User: The target is Lipoprotein 13 from an unclassified Achromobacter: MSRQQASRIARRVTAGAALAVTLAACGSSRLDGVPVDWPGFREPRLPMAPSDPAQCPDLAGPYRIQGEFRTGERDASLDDLGRFLAWTLYLPGMGQGEARAWNPAPGASVAFASDAQAWRALLRDGRGGKLEGRLPDAASPADGLVDPARSQVMLVSGCAQGRLWISAREDWRQHESQGVRRHVAMLRPEGGGLLLTVRRESDSIGMLLPWYSNDSRVSQYWFAPAAP

The starting minibinder is: MTYREVFEEYQEFLKELASSDSPDEYRKISEASSQLFDIFLKELIERIKEGINDEETKEIKAMQDEAFDLMEKVRFYYQENGSIKGFYDQ

In silico complex, binder last:
Amino acid sequence: MSRQQASRIARRVTAGAALAVTLAACGSSRLDGVPVDWPGFREPRLPMAPSDPAQCPDLAGPYRIQGEFRTGERDASLDDLGRFLAWTLYLPGMGQGEARAWNPAPGASVAFASDAQAWRALLRDGRGGKLEGRLPDAASPADGLVDPARSQVMLVSGCAQGRLWISAREDWRQHESQGVRRHVAMLRPEGGGLLLTVRRESDSIGMLLPWYSNDSRVSQYWFAPAAP
Amino acid sequence: MTYREVFEEYQEFLKELASSDSPDEYRKISEASSQLFDIFLKELIERIKEGINDEETKEIKAMQDEAFDLMEKVRFYYQENGSIKGFYDQ
Repeated sequence: MSRQQASRIARRVTAGAALAVTLAACGSSRLDGVPVDWPGFREPRLPMAPSDPAQCPDLAGPYRIQGEFRTGERDASLDDLGRFLAWTLYLPGMGQGEARAWNPAPGASVAFASDAQAWRALLRDGRGGKLEGRLPDAASPADGLVDPARSQVMLVSGCAQGRLWISAREDWRQHESQGVRRHVAMLRPEGGGLLLTVRRESDSIGMLLPWYSNDSRVSQYWFAPAAP
Repeated sequence: MTYREVFEEYQEFLKELASSDSPDEYRKISEASSQLFDIFLKELIERIKEGINDEETKEIKAMQDEAFDLMEKVRFYYQENGSIKGFYDQ
């Protein structure tokens, strides 16, 4: 296969996936009202939204971790906000063993905080346990990757139109299976709680009993405020 | 260009980045690794859709495994040293 053929294949795969998702949006799509540029499968950059620090939401929290489905497709990874941040997005800065041991009690919560440089997610398990994850700024992305034993993850964040957005890509391999997962999450305050809208795109294969999966979904969940 | 030649171009790019001190080198190689991974994954998906699991398909999968293993080594080296410079020094 020539380099031009590999490049054309990359562009066609991008157009194919984009056609399923972006034909209605002329090469971009909106997620919770924010335009997101979804790069092609062979373009190495993450899906990106505009980023302007003056457009960040007030996400003080804390929020309960039990998700209430709103619209789109149900996704069990969004039923627990802490698990979504720790196990699905693999936020940098969490200890690997501590993140994997996330097992919340009824009083568990998540809060978000920012300083001049970056947002953080603060997870409390309801038993006195705490985890903190970082959300690297798209303008100054963190070099660190999460969990070297499982997968390669790239993650950035930014603010647009009153949403904090997170874009994450995970390249994973386990035994004879492998795949790519991409997530873009939009977070905004809503009715005293947190509204989370997530687009997930996943391509995966298993070589033993050969199978493949191509998946694209959008899910929206709400998380009630938690007591301080 | 064959899939092996694509992988060899990735290896050459890594050698170039490992010989310098650019502050974005880990990000650049991570993105290149993801692009390589995408190229191979798409081909494997197409072959599985068509019911093809011949020797060439197994070679493509083995090559992707080799590429993933290489990037894993780069990641561990970077985590230990804060740079990929010198990754190939022996």

Advisor: Every structure and binding outcome here is a prediction from modeled complexes of target and binder, not a measurement.

User: The binder's loop residue N53 only grazes target M207. Is N53→M likely to make the binder stickier?

Advisor: Yes, likely stickier. M53 rests against target M207 and P210, a nonpolar patch that probably suits methionine better than a short, polar amide. This mutant becomes the best design so far and the base for further mutation.

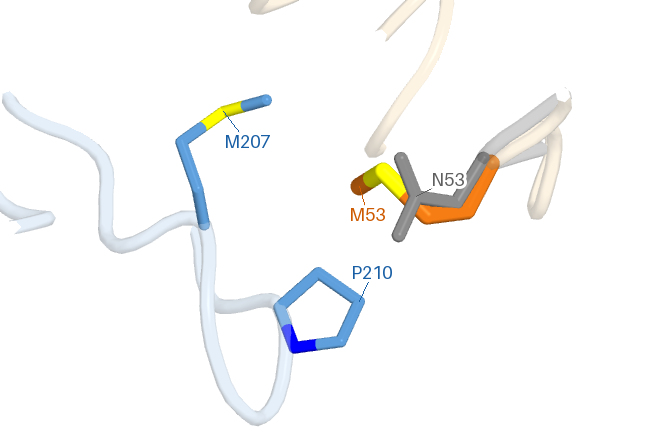
N53→M is shown with the old side chain gray, the new one orange, and target M207 and P210 blue. In every panel, a dashed line is a polar contact in that particular model; the text counts only contacts that most of the models share.

User: In binder helix 2, I48 touches target I205, P210 and W211, K49 touches target Y212, and I39 has no stable contact. Would I39→V + I48→L + K49→F be expected to raise or lower binding relative to the best design so far?

Advisor: Lower it sharply, most likely, so the mutations are dropped. The mutant cannot be placed reliably on the target. Leucine may fit the nonpolar patch less well than isoleucine, but its effect is not isolated.

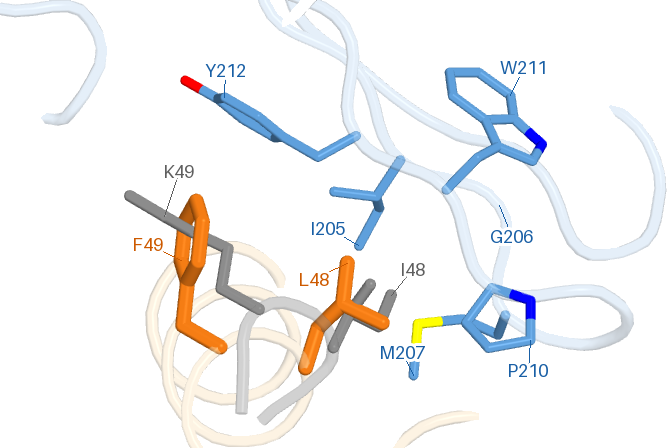
I48→L + K49→F is shown with target I205, P210, W211 and Y212.

User: F13, in binder helix 1, makes no lasting target contact. Is the F13→L mutant predicted to retain less affinity than the best design so far?

Advisor: Yes, it is predicted to retain far less, with no dependable binding arrangement, so F13 stays. Target contacts do not explain this; the ring may support the binder's own fold.

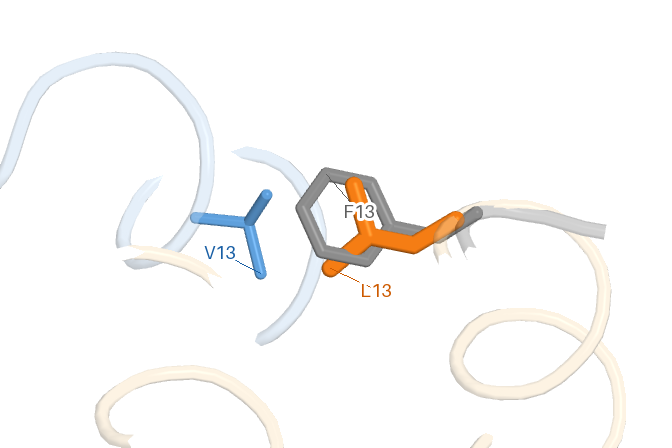
F13→L is overlaid on the earlier design's pose, near target V13.

User: F37, in binder helix 2, lies against target D171, G179 and V180. Is F37→R expected to bind worse than the best design so far?

Advisor: Yes, it is expected to bind much worse, and is discarded. R37 touches target Q152 and forms a salt bridge with D171, but leaves G179 and V180. The charge pair apparently cannot repay the lost ring packing and the cost of stripping water from arginine.

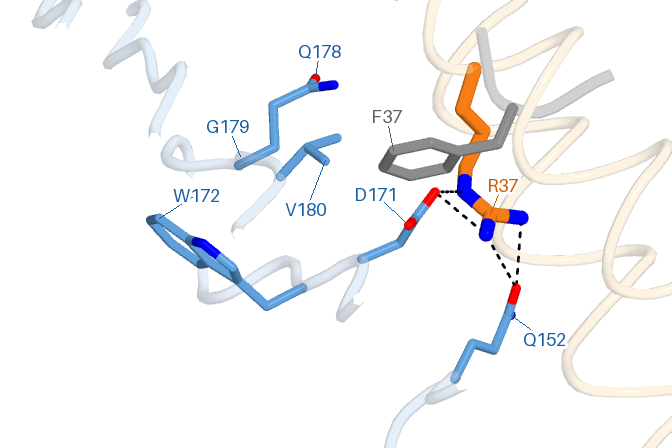
F37→R is shown with target Q152, D171, G179 and V180.

User: Binder S30 touches target M154 and has a backbone hydrogen bond with Q152. In helix 3, D65 and E72 form salt bridges with target R173. Gain, loss or no change from S30→K + D65→Y + E72→K?

Advisor: A large predicted loss, with no trustworthy placement, so none is kept. Removing acidic partners of R173 and putting a positive charge nearby is a plausible cause, though K30 could also crowd the interface.

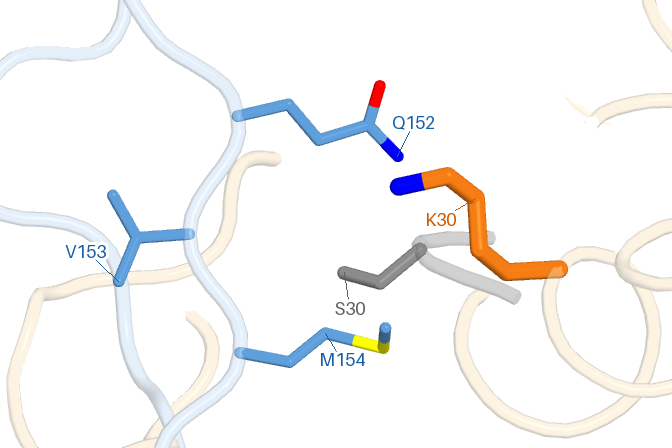
S30→K is overlaid on the earlier pose, with target Q152, V153 and M154.

User: Binder K42 touches target R42, I45 touches target I205 and Y212, and D69 pairs with target R173. Is K42→E + I45→G + D69→E likely to make the binder stickier?

Advisor: No, likely far less sticky, so it is set aside. E42 gains a salt bridge to target R42, but G45 hardly reaches its partners and E69 loses R173. Glycine removes nonpolar bulk and tends to weaken helices, making it a reasonable suspect.

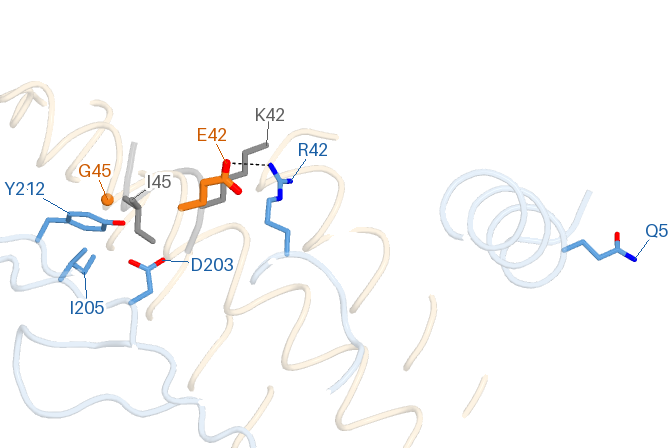
K42→E + I45→G is shown with target R42, I205 and Y212.

User: Binder R27, in helix 2, touches target P141. In helix 3, Q64 hydrogen-bonds to target Q178 and M71 brushes target Q152. Would R27→I + Q64→Y + M71→S be expected to raise or lower binding?

Advisor: Raise it, most likely. I27 contacts target P141 and M154, Y64 lies against Q178, and S71 hydrogen-bonds to Q152. The binder shifts, its L41 gaining target V180 and D203 while its F37 leaves G179 and V180. Better nonpolar packing may explain the gain, though no single mutation can be credited. All three join M53 in the best design so far.

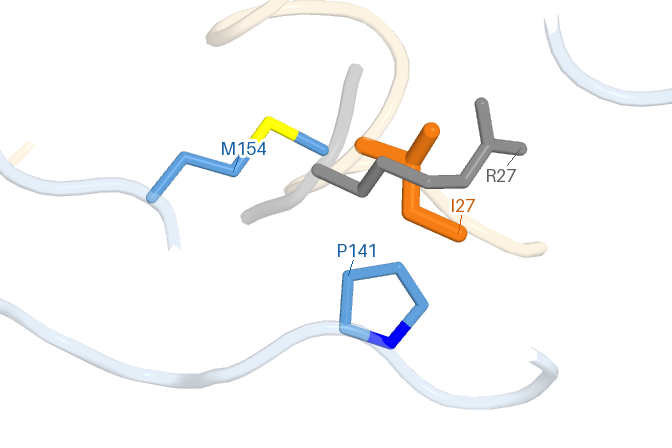
R27→I is shown with target P141 and M154.

User: Binder S34 touches target P44 and hydrogen-bonds to R169. F68, in helix 3, sits among target A149, Q152, D171, W172 and R173, while M1 has no regular partner. Is M1→Y + S34→W + F68→V predicted to retain less affinity than the best design so far?

Advisor: Yes, far less is predicted, and it is dropped. No reliable complex emerges. Tryptophan may be too large for the serine's space, and valine too small to replace the ring.

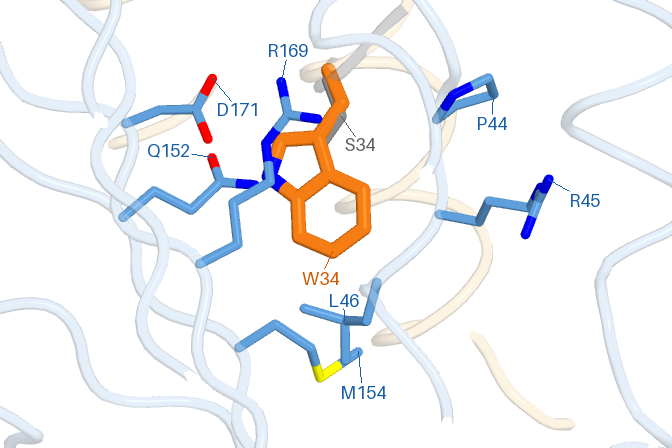
S34→W is shown with target P44, M154, R169 and D171.

User: Binder I48 contacts target I205, P210, W211 and Y212, M53 contacts target M207 and P210, and D65 pairs with target R173. Is I48→L + M53→S + D65→R expected to bind worse?

Advisor: Yes, much worse by prediction, so it is not kept. Its position on the target is uncertain. R65 could repel R173 and serine probably gives up methionine's packing, but the effects cannot be separated.

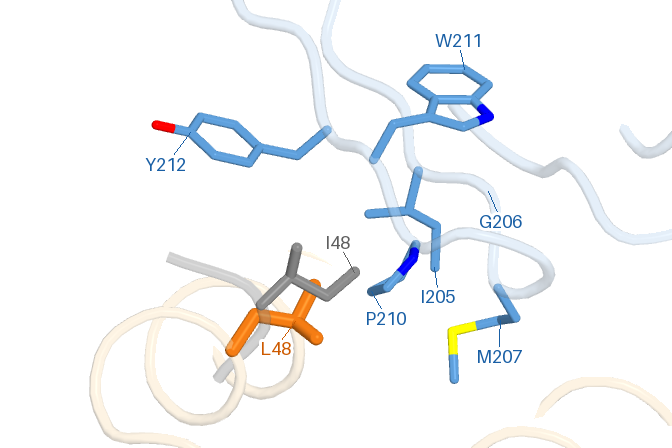
I48→L is overlaid on the earlier pose, with target I205, P210, W211 and Y212.

User: The binder's rings F37, Y64 and F76 rest on target D171, Q178 and P148, respectively. Gain, loss or no change from F37→K + Y64→N + F76→K?

Advisor: A predicted loss, so the rings stay. In a shifted pose, K37 touches target D171 and hydrogen-bonds to Q152, N64 hydrogen-bonds to target Q178, and K76 has no stable contact. The new polar bonds seem a poor exchange for broad aromatic surfaces.

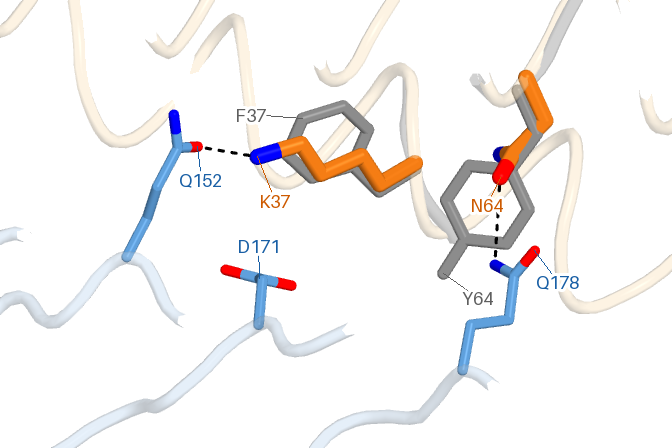
F37→K + Y64→N is shown with target Q152, D171 and Q178, the old binder overlaid on the new pose.

User: Binder A32 grazes target V13, D69 forms a salt bridge with target R173, and Y78 has no consistent contact. Is A32→D + D69→N + Y78→K likely to make the binder stickier?

Advisor: No, likely much less sticky, and it is discarded. N69 only hydrogen-bonds to R173, D32 finds no partner, and K78 skims target D143. The binder also moves, its I27 leaving target M154. Losing a negative charge beside R173 may contribute.

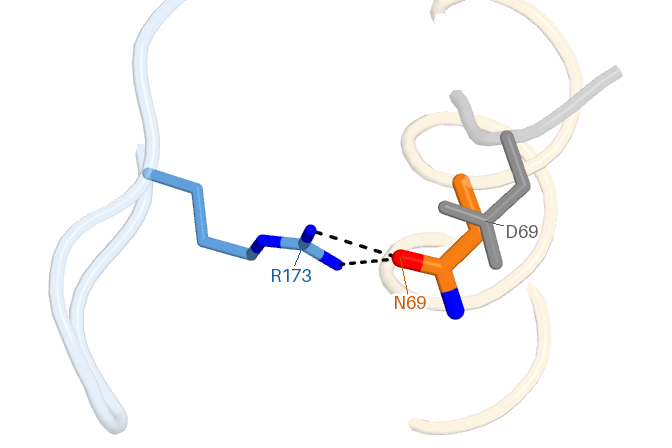
D69→N is shown with target R173.

User: In binder helix 3, T57 brushes target M207 and S71 hydrogen-bonds to target Q152. V6, in helix 1, has no lasting contact. Would V6→M + T57→F + S71→G be expected to raise or lower binding?

Advisor: Neither; predicted binding stays about the same, and the best design so far stands. F57 covers target M207 as binder M53 loses it, G71 scarcely reaches Q152, and M6 stays unengaged. One contact may simply replace another, and the serine's hydrogen bond appears dispensable in this combination.

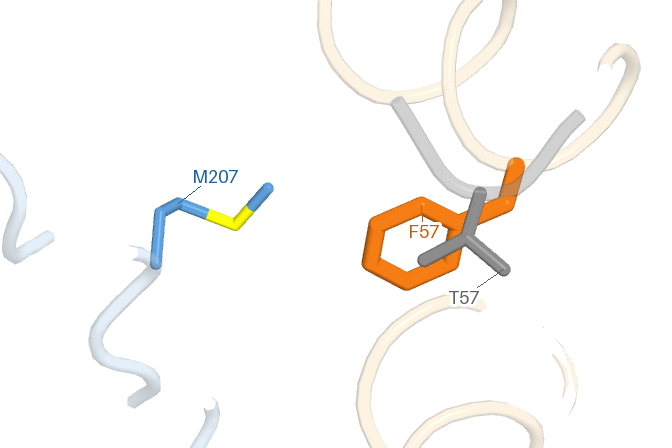
T57→F is shown with target M207.

User: Binder I27 touches target P141 and M154, K49 touches target Y212, and D65 pairs with target R173. Is I27→K + K49→L + D65→Y predicted to retain less affinity?

Advisor: Yes, its predicted affinity is far lower, with no credible placement, so it is dropped. Every mutant replacing D65 fares this way, suggesting its salt bridge matters, though it never changes alone. Lysine may also suit the nonpolar surroundings of I27 poorly.

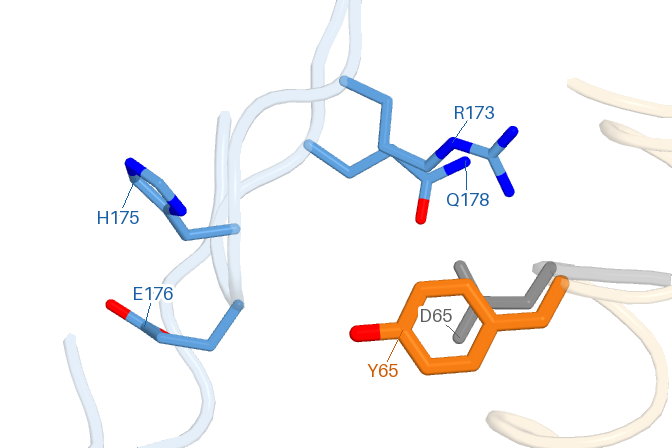
D65→Y is overlaid on the earlier pose, with target R173, H175, E176 and Q178.

User: Binder K42 touches target F41, close to the like-charged R42. K61 hydrogen-bonds to target Q178 and lies along I205 and M207, while binder Y64 rests on Q178. Is K42→E + K61→M + Y64→N expected to bind worse than the best design so far?

Advisor: Yes, it is expected to bind far worse, and is set aside. E42 touches target R42, M61 keeps only M207, and N64 hydrogen-bonds to Q178. Binder L41 loses target V180 and D203. Removing both the lysine's bond and the ring around Q178 may loosen this region.

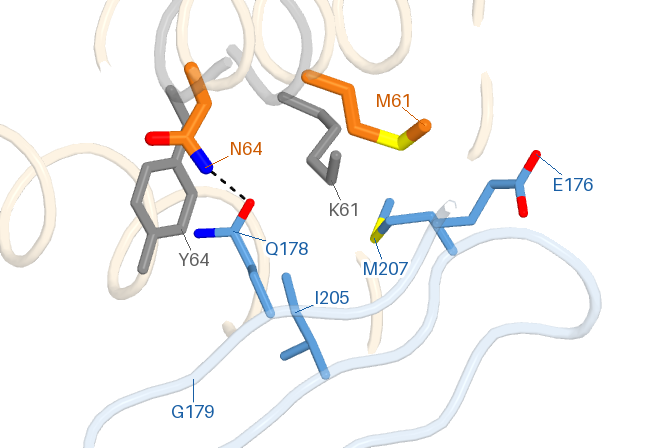
K61→M + Y64→N is shown with target Q178, I205 and M207.

User: Binder E31, K42 and Q79 touch target M154, F41 and L145, respectively. Gain, loss or no change from E31→L + K42→E + Q79→K?

Advisor: Essentially no predicted change, so none is adopted. The pose shifts, with L31 reaching target P44, R45 and M154, K79 forming a salt bridge with target D143, and E42 disengaging. Gains and losses may cancel. K42→E is tolerated here, which hints that its companions drive the earlier losses.

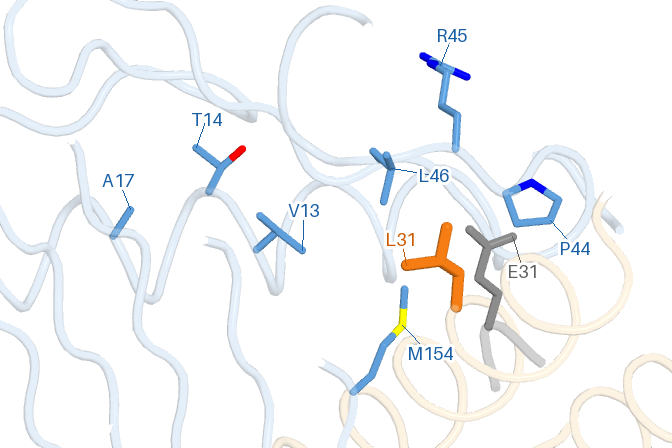
E31→L is shown with target P44, R45 and M154.

User: Binder E31, in helix 2, lies against target M154. Is E31→L alone likely to make the binder stickier?

Advisor: No, likely about unchanged, so E31 stays. L31 again adds target P44 and R45, but the binder shifts, its Q35 trading target P44 for F41 and its K42 leaving F41. The contacts seem to be rearranged without net benefit.

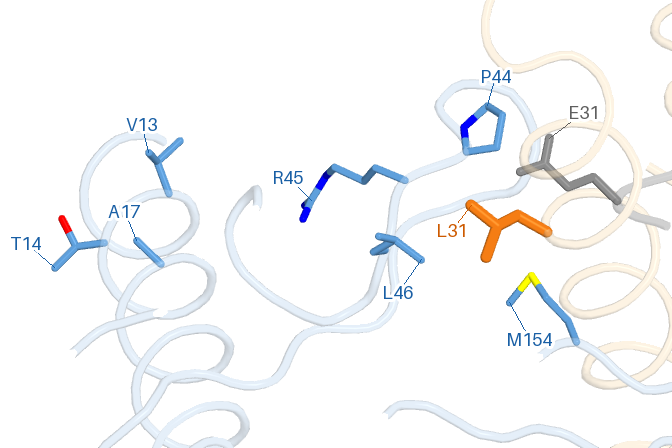
E31→L alone is shown with target V13, P44, R45 and M154.

User: Which design is best overall, and what does this target want from a binder?

Advisor: The best design carries N53→M + R27→I + Q64→Y + M71→S, has a confidently modeled interface, and is predicted to bind better than the start: MTYREVFEEYQEFLKELASSDSPDEYIKISEASSQLFDIFLKELIERIKEGIMDEETKEIKAMYDEAFDLSEKVRFYYQENGSIKGFYDQ

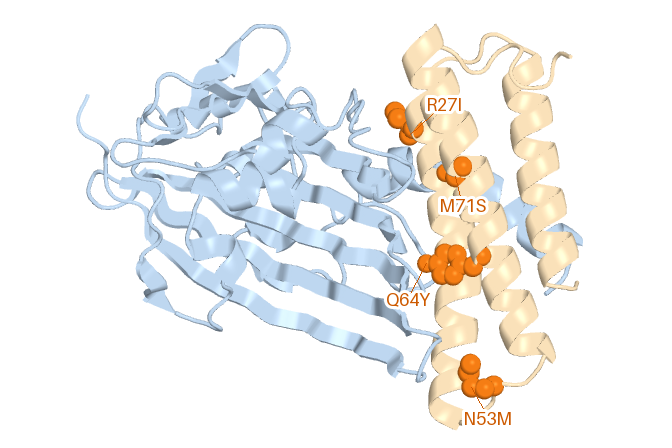
The final complex is shown with the target pale blue, the binder pale orange, and side chains that differ from the start as orange spheres.

The predictions favor nonpolar side chains along binder helix 2 and the following loop. L41, L44, I45 and I48 gather around target I205, with the isoleucines also reaching Y212, and I27 meets target P141 and M154. Methionine at binder position 53, against target M207 and P210, is the only gain traced to a single mutation.

They also favor acids facing the target's arginines: binder D65, D69 and E72 at R173, and the untested D38 at R169 and R182. Rings are preferred at binder F37 and probably F68, both beside target D171. Around target Q178, binder K61 and Y64 appear useful, while positions 31, 42, 57, 71 and 79 show some tolerance. Much of this rests on combined mutations.

The predictions argue against placing a positive charge at binder position 37, removing the acids around target R173, shrinking or reshaping I45 and I48, or putting a bulky residue at S34. They also disfavor trading close packing for a new salt bridge, and swapping binder F13 for leucine, even though it makes no stable contact with the target.